The starting design is a nanobody that sits against the strands of its target, a diguanylate cyclase, reaching a helix and nearby loops with its three CDRs and part of its framework. All structures and binding outcomes here come from a structure prediction model, not from experiments.

Target sequence: MQYVTTPPLSLIAIDLDHFKAINDQYNHQVGDAVLKEFVHLVQKLLRPSDLLSRTGGEEFAVLLPDTDLEEAGQIAERLRQRLEHCVLAVERQQIRVTISLGVAQYHHPNETIKDWFNSADTLLYRAKRNGRNRVEVEPH

Starting nanobody: QVQLVESGGALVQPGGSLRLSCAASGFTFGILLIRWYRQAPGKEREWVAGMLPEFNGTSYEDSVKGRFTISRDDARNTVYLQMNSLKPEDTAVYYCNVRSGKEYWGQGTQVTVSS

A model of the two together, with the target as the first chain:
């Protein structure tokens, strides 16, 4: 058995549910404002050392240093719940949006960075398939 | 063999600027996370800034936000910390930290801000 002393590191992959529908119903300016407000809300819930990054049009990743899988799952659920119960006031509109999230811990030494991101992405896809507005966490 | 070598630490007056460098070599995995930490005498090491190169993400400790900028030069395999509007409270040994499979630390470079 290998004892790893490296601090834990976790990743949350995030996708805004039905974001294309927001752009279609309103316009791209409203969609962009939704993304900005989403970022603002998420950053308020994260520690300064956590890293939020946009990975696609409505896709985001949150890197959580010093955070194991259980803690990361709790953070992801808190983000999901905040969005679920929030009304975004953007561009004179009141918009509700939910998020789907996939959570994976970085496993060293045999996991590549690509494998780790793919694991979180697979879990995110599962969250979307299982009804959206949910967190899927890597199995133990 | 993985090596991280910091440089650029100096004595500087309040309000001045410095650029710290961290030369990285020997990595066999891609660099996942790059961070700067600092440790003032008699205090615990504290996180200052971080960068997620894969997604161009950056983050900063509140007390340095707007004054410090982390950046990377891929061609030179070097990470920088540009420090502007330096204050006496910024006096510390600054450490480069890289996550690439394992986590690696440099030896540190001393920054002193004093009149």
């Amino acid at each position: 058995m290998q004892y790893v002393t490296t601090p834990p590191l976790s990743l949350i992959a995030i996708d805004l549910d039905h974001f294309k529908a927001i752009n279609d119903q309103y316009n791209h300016q409203v969609g962009d404002a939704v993304l900005k407000e989403f970022v603002h809300l998420v950053q308020k819930l994260l520690r300064p050392s956590d890293l939020l990054s946009r990975t696609g049009g409505e896709e985001f990743a949150v890197l959580l240093p010093d955070t194991d899988l259980e803690e990361a799952g709790q953070i992801a659920e808190r983000l999901r719940q905040r969005l679920e119960h929030c009304v975004l006031a953007v561009e004179r509109q009141q918009i509700r949006v939910t998020i789907s999230l996939g959570v994976a811990q970085y496993h060293h030494p045999n996991e590549t960075i690509k494998d780790w991101f793919n694991s979180a992405d697979t879990l995110l896809y599962r969250a979307k398939r299982n009804g959206r507005n949910r967190v899927e966490v890597e199995p133990h | 063999q993985v090596q991280l070598v910091e440089s650029g630490g100096a004595l500087v007056q309040p309000g001045g600027s410095l650029r710290l460098s961290c030369a990285a070599s020997g990595f066999t995995f891609g660099i996942l996370l790059i961070r700067w930490y600092r440790q003032a005498p008699g205090k615990e090491r504290e996180w200052v800034a971080g960068m997620l190169p894969e997604f161009n993400g950056t983050s900063y400790e509140d007390s340095v936000k707007g004054r410090f900028t982390i950046s990377r030069d891929d061609a030179r395999n070097t990470v920088y910390l540009q420090m502007n509007s330096l204050k006496p409270e910024d006096t510390a040994v600054y450490y480069c930290n890289v996550r690439s499979g394992k986590e690696y630390w440099g030896q540190g470079t001393q920054v002193t801000v004093s009149s």

Numbering runs sequentially along each chain, rather than following an antibody scheme. In CDR1, Leu32 rests on the target's helical Ile113 and Trp116. The binder's Leu33 and Leu52 share target Leu63, while Phe55 in CDR2 reaches target Phe117. Framework Trp47 covers target Pro48 and Ser49, and CDR3 lies along the loop around target Pro7.

## Design 1: Ile31 and Ser59

What happens on mutating isoleucine 31 to valine and serine 59 to asparagine? Ile31 in CDR1 has no steady partner, while Ser59 in CDR2 rests against target Leu51.

Prediction: Binding is weaker. The model finds no reliable pose, and neither mutation can be blamed alone.

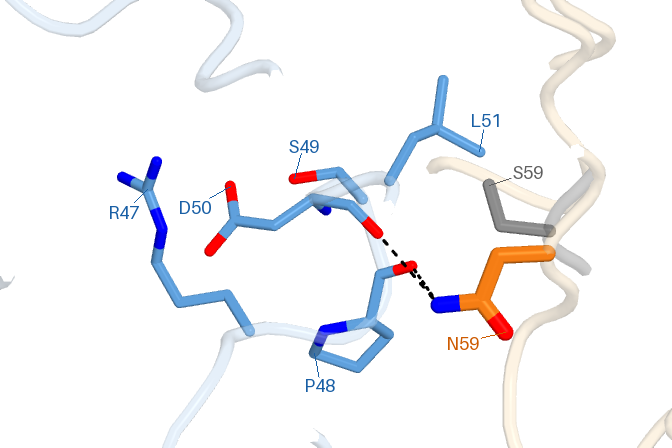
Serine 59 to asparagine, with the old side chain gray, the new one orange, and target residues Arg47 through Leu51 blue. Each close-up shows one of several predicted models, with close polar atoms joined by dashes; the text counts only contacts that most of the models share.

## Design 2: Glu103

Glu103 in CDR3 leans on target Pro7. How does glutamate 103 to valine fare?

Prediction: The calculation disfavors it. With the pose uncertain, contacts cannot explain why.

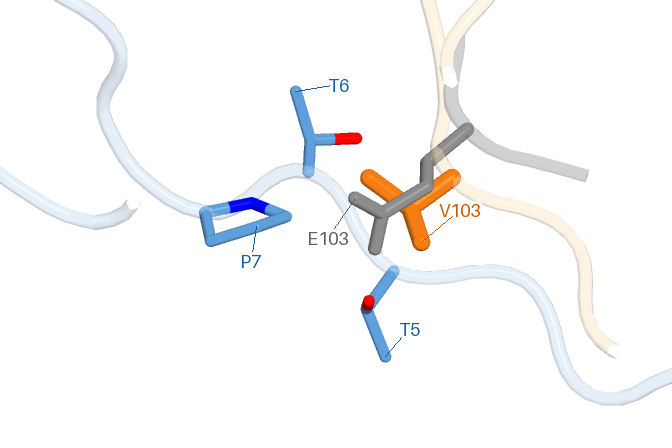
Glutamate 103 to valine, beside target Thr5, Thr6 and Pro7.

## Design 3: Gly57

Gly57 in CDR2 grazes the target's strand residues Leu51 and Ser53. What does glycine 57 to arginine do?

Prediction: Binding is much weaker, with no dependable pose. A long, charged side chain may be hard to fit against this strand.

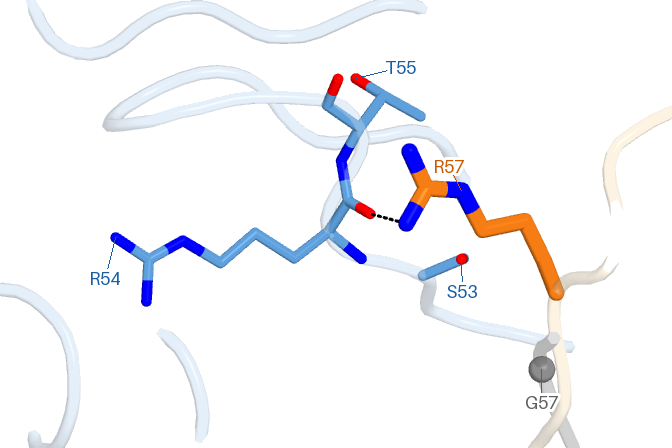
Glycine 57 to arginine, near target Ser53, Arg54 and Thr55.

## Design 4: Thr58

Next door, Thr58 only brushes target Leu51. What about threonine 58 to tyrosine?

Prediction: This is a poorer predicted binder. Its placement is unresolved, so crowding by the ring is only a guess.

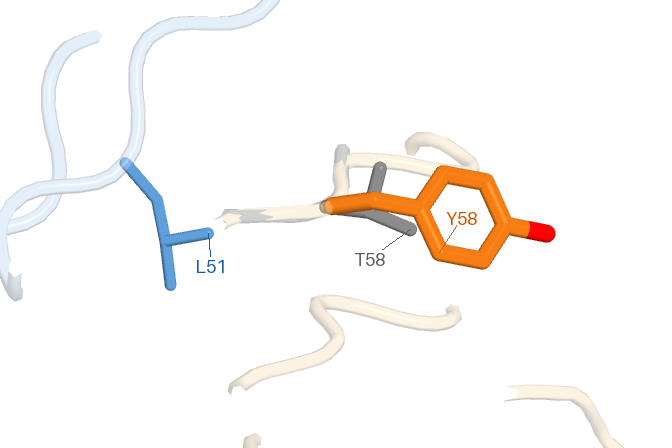
Threonine 58 to tyrosine, with target Leu51.

## Design 5: Phe55 and Arg99

Phe55 contacts target Thr55 and Phe117, and its backbone hydrogen-bonds to target Ser53. Arg99 in CDR3 lies against target Thr6, Leu9 and Tyr106 and hydrogen-bonds to the backbone of Pro7. What follows from phenylalanine 55 to valine plus arginine 99 to isoleucine?

Prediction: The pair is expected to reduce affinity. No clear pose emerges, and losing either the ring or the hydrogen-bonding side chain could matter.

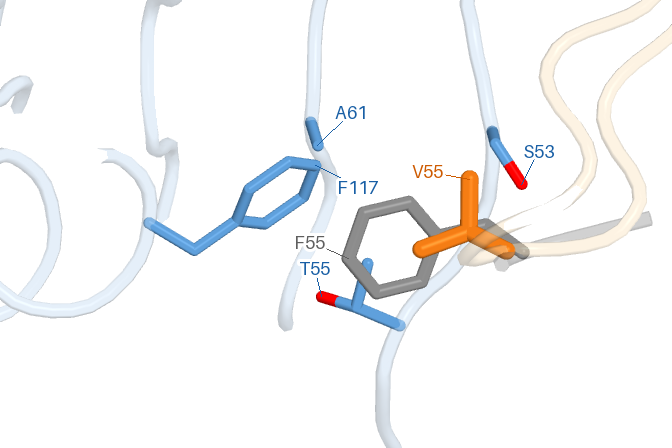
Phenylalanine 55 to valine, among target Ser53, Thr55, Ala61 and Phe117.

## Design 6: Leu33

Leu33 in CDR1 meets Leu63 on a target strand. What is the effect of leucine 33 to valine?

Prediction: It is predicted to be very damaging. The pose is unreliable, but valine may be too short to maintain that hydrophobic contact.

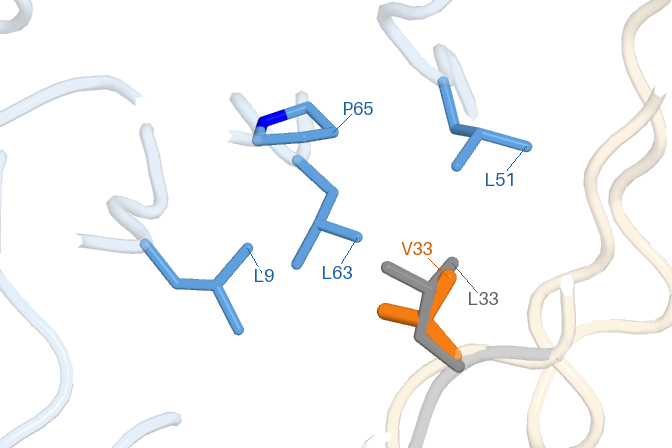
Leucine 33 to valine, overlaid on the earlier pose near target Leu9, Leu51, Leu63 and Pro65.

## Design 7: Phe55

What does phenylalanine 55 to valine do alone, given the ring's contacts with target Thr55 and Phe117?

Prediction: Binding is weaker than for the starting design, and the pose is unsettled. Valine probably covers too little of this surface.

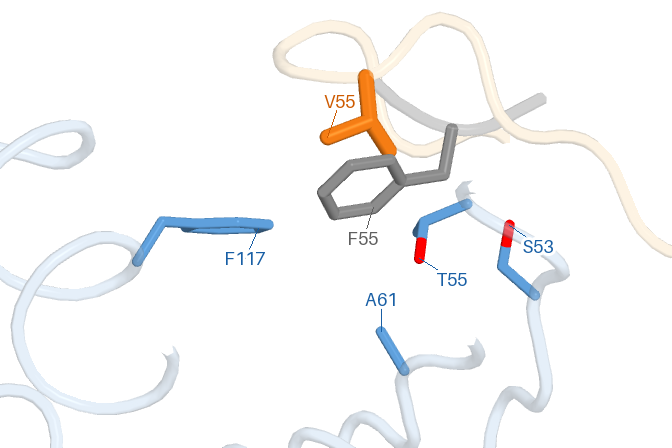
Phenylalanine 55 to valine, facing target Ser53, Thr55, Ala61 and Phe117.

## Design 8: Glu54

Glu54 in CDR2 makes no lasting target contact. How does glutamate 54 to valine compare?

Prediction: The mutation is disfavored, with no trustworthy pose. The contacts offer no explanation.

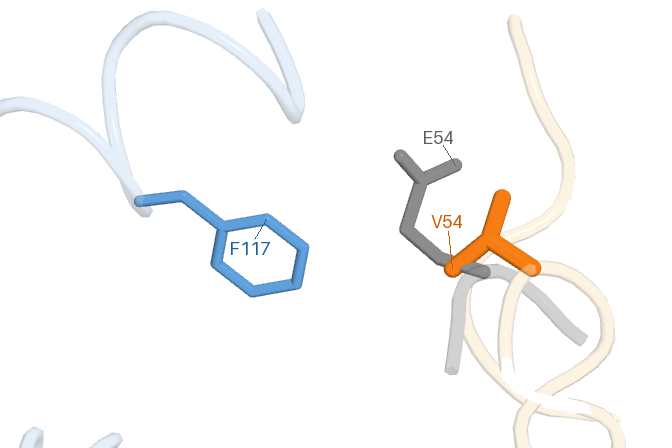
Glutamate 54 to valine, overlaid on the earlier pose with target Phe117.

## Design 9: Leu52

Leu52 in CDR2 presses on target Leu63. What is the effect of leucine 52 to valine?

Prediction: Binding is much stronger, and this becomes the best design so far. Val52 touches both Leu51 and Leu63 of the target. Binder Leu33 also gains target Pro65, and Phe55 gains target Ala61, suggesting that the smaller side chain lets its neighbors settle closer.

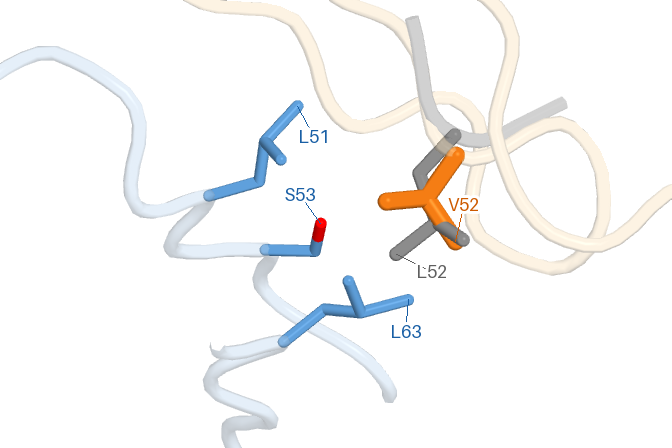
Leucine 52 to valine, beside target Leu51, Ser53 and Leu63.

## Design 10: Gly50

With Val52 carried forward, Gly50 in CDR2 lightly touches target Leu51. What comes of glycine 50 to serine?

Prediction: The calculation strongly disfavors it and gives no firm pose. There may be no room here for even a small side chain.

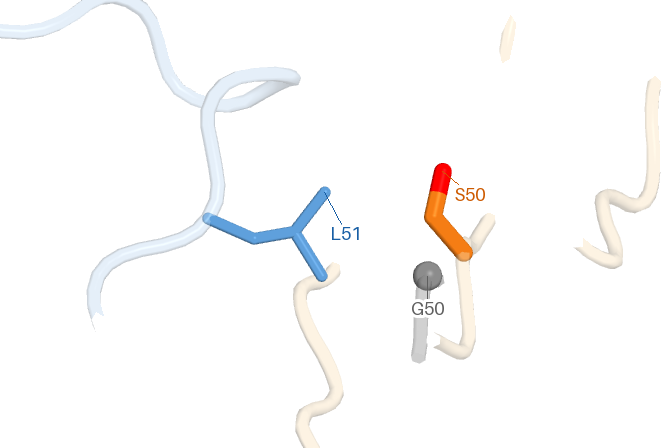
Glycine 50 to serine, next to target Leu51.

## Design 11: Ile31 and Arg35

In CDR1, Ile31 skims target Ile113 and Arg35 skims target Pro65. What about isoleucine 31 to lysine with arginine 35 to proline?

Prediction: This is a far poorer predicted binder, of uncertain placement. Proline could disturb the nanobody's backbone, though the lysine may contribute too.

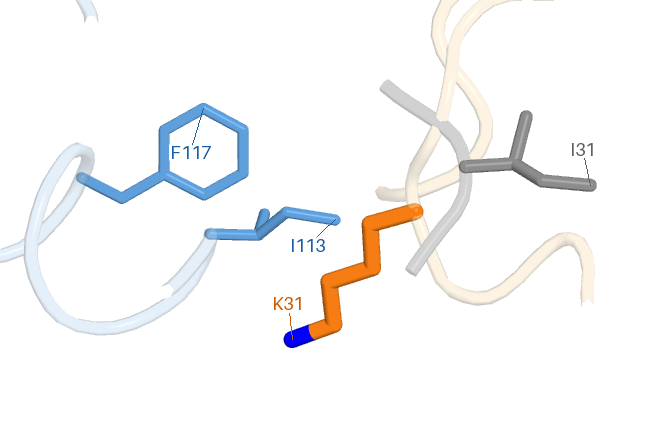
Isoleucine 31 to lysine, overlaid on the earlier pose near target Ile113 and Phe117.

## Design 12: Phe29

Phe29 in CDR1 makes glancing contact with target Pro109. How does phenylalanine 29 to glutamate fare?

Prediction: It is expected to enhance affinity, so Glu29 joins Val52. The glutamate only brushes target His108, but binder Leu32 gains target Phe117, Lys102 gains target Val4, and Glu103 forms a backbone-to-backbone hydrogen bond with target Thr5. Arg99 loses target Thr6. A polar residue may suit this edge better, with the benefit arising partly through shifts elsewhere.

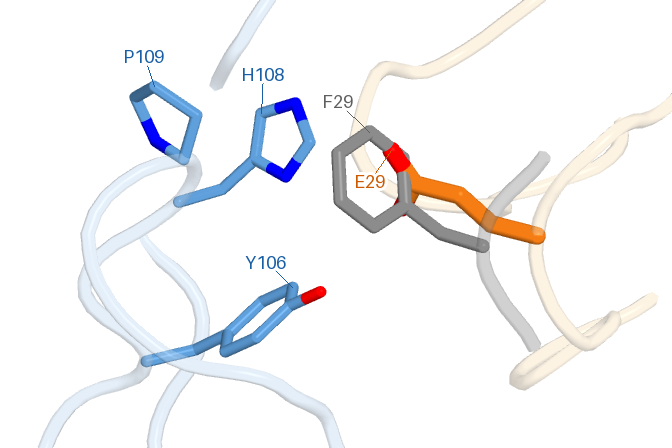
Phenylalanine 29 to glutamate, near target Tyr106, His108 and Pro109.

## Design 13: Phe55 and Gly57

Phe55 now contacts target Ser53, Thr55, Ala61 and Phe117, while Gly57 still grazes target Leu51 and Ser53. What do phenylalanine 55 to tryptophan and glycine 57 to threonine do together?

Prediction: Binding is stronger, and both mutations are kept. Trp55 spans target Leu11, Ser53, Ala61, Leu63 and Phe117. Thr57 rests on target Leu51 and hydrogen-bonds to Ser53. Binder Leu32 trades target Leu9 and Phe117 for Leu63, which Val52 releases. The broader ring and the compact hydroxyl-bearing side chain both plausibly help, but their effects cannot be separated.

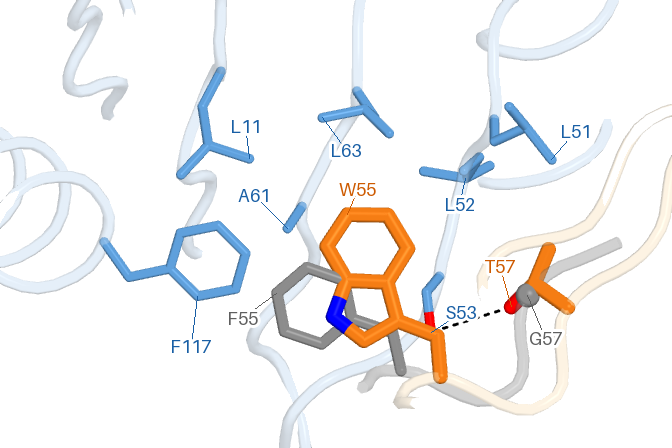
Phenylalanine 55 to tryptophan and glycine 57 to threonine, with target Leu11, Leu51, Ser53, Ala61, Leu63 and Phe117.

## Design 14: Leu32

Leu32 now lies against target Leu63 and Trp116. What follows from leucine 32 to arginine?

Prediction: Affinity is expected to fall sharply. Arg32 finds no steady partner. Binder Ile31 picks up target Ile113 and Phe117, and Thr57 shifts from target Leu51 toward Ser53, while Glu29 and Ser59 lose hydrogen bonds to the target. The hydrophobic patch probably cannot accommodate a charge.

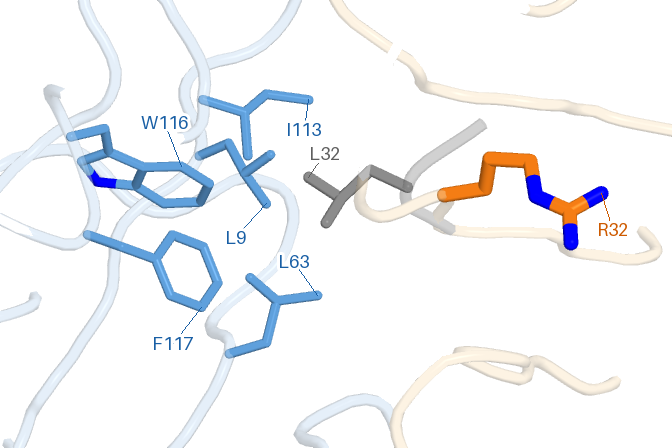
Leucine 32 to arginine, with target Leu9, Leu63, Ile113, Trp116 and Phe117.

## Design 15: Lys102

Lys102 in CDR3 leans on target Val4. How does lysine 102 to arginine compare?

Prediction: It is tolerated, with binding about unchanged, and the best design so far keeps lysine. Arg102 retains the Val4 contact and adds a hydrogen bond to target Thr6, which may merely replace bonds to water.

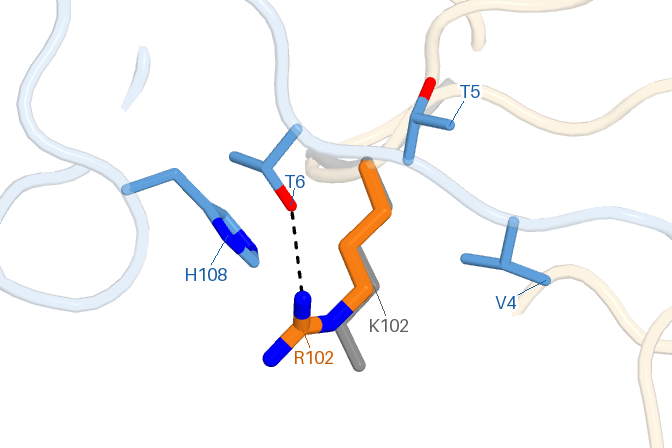
Lysine 102 to arginine, beside target Val4, Thr5, Thr6 and His108.

## Design 16: Arg99 and Gly101

In CDR3, Arg99 hydrogen-bonds to the target's Pro7 backbone and touches its Leu9, while Gly101 skims target Tyr106 and His108. What about arginine 99 to isoleucine with glycine 101 to threonine?

Prediction: The calculation strongly disfavors the pair. Ile99 scarcely reaches Pro7 and Leu9. The binder's Thr101 backbone bonds to target His108 and Ser59 regains target Leu51, but the links from Glu29, Lys102 and Glu103 to target His108, Val4 and Thr5 disappear. Losing the arginine's anchor may loosen CDR3, though neither mutation is tested alone.

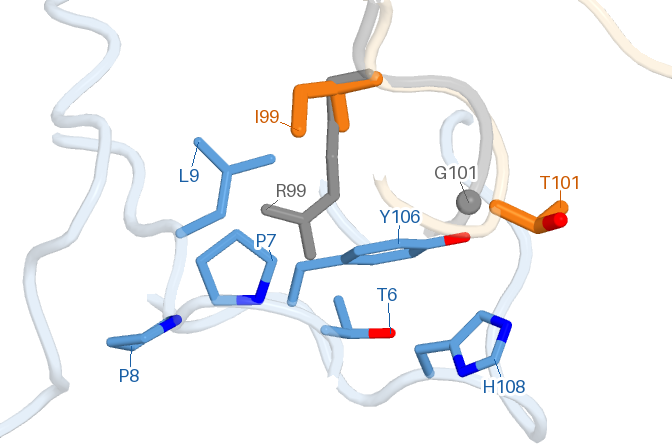
Arginine 99 to isoleucine and glycine 101 to threonine, near target Pro7, Leu9, Tyr106 and His108.

## What this target wants

The best design overall is design 13, a far better predicted binder than the start. It carries phenylalanine 29 to glutamate, leucine 52 to valine, phenylalanine 55 to tryptophan and glycine 57 to threonine, and its interface is modelled with confidence.

Final nanobody: QVQLVESGGALVQPGGSLRLSCAASGFTEGILLIRWYRQAPGKEREWVAGMVPEWNTTSYEDSVKGRFTISRDDARNTVYLQMNSLKPEDTAVYYCNVRSGKEYWGQGTQVTVSS

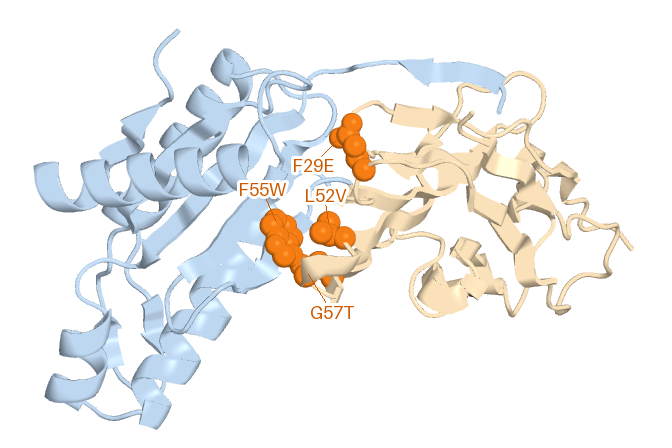
The whole final complex, with the target pale blue, the binder pale orange and the mutated side chains as orange spheres.

The predictions favor closely fitted hydrophobic side chains over the target's Leu51, Leu63, Trp116 and Phe117. On the binder, that means leucines at 32 and 33, a smaller valine at 52, and a large aromatic at 55, best as tryptophan paired with threonine at 57. Size preferences are local: the same leucine-to-valine mutation is strongly favored at 52 and strongly disfavored at 33.

Around this core, the favored design keeps Trp47 on the target's Pro48 loop and makes polar links. Glu29 hydrogen-bonds to target His108, Arg35 forms a salt bridge with target Asp66, and Ser59 and Arg99 bond to the target backbone. Binder Glu103 and Trp105 pair backbone to backbone with target Thr5 and Tyr3, and either lysine or arginine serves at 102.

The calculations argue against arginine at binder positions 32 and 57, serine at 50, tyrosine at 58, and valine at 33, 54, 55 or 103. Both designs that replace Arg99 are also disfavored, although each carries a second mutation.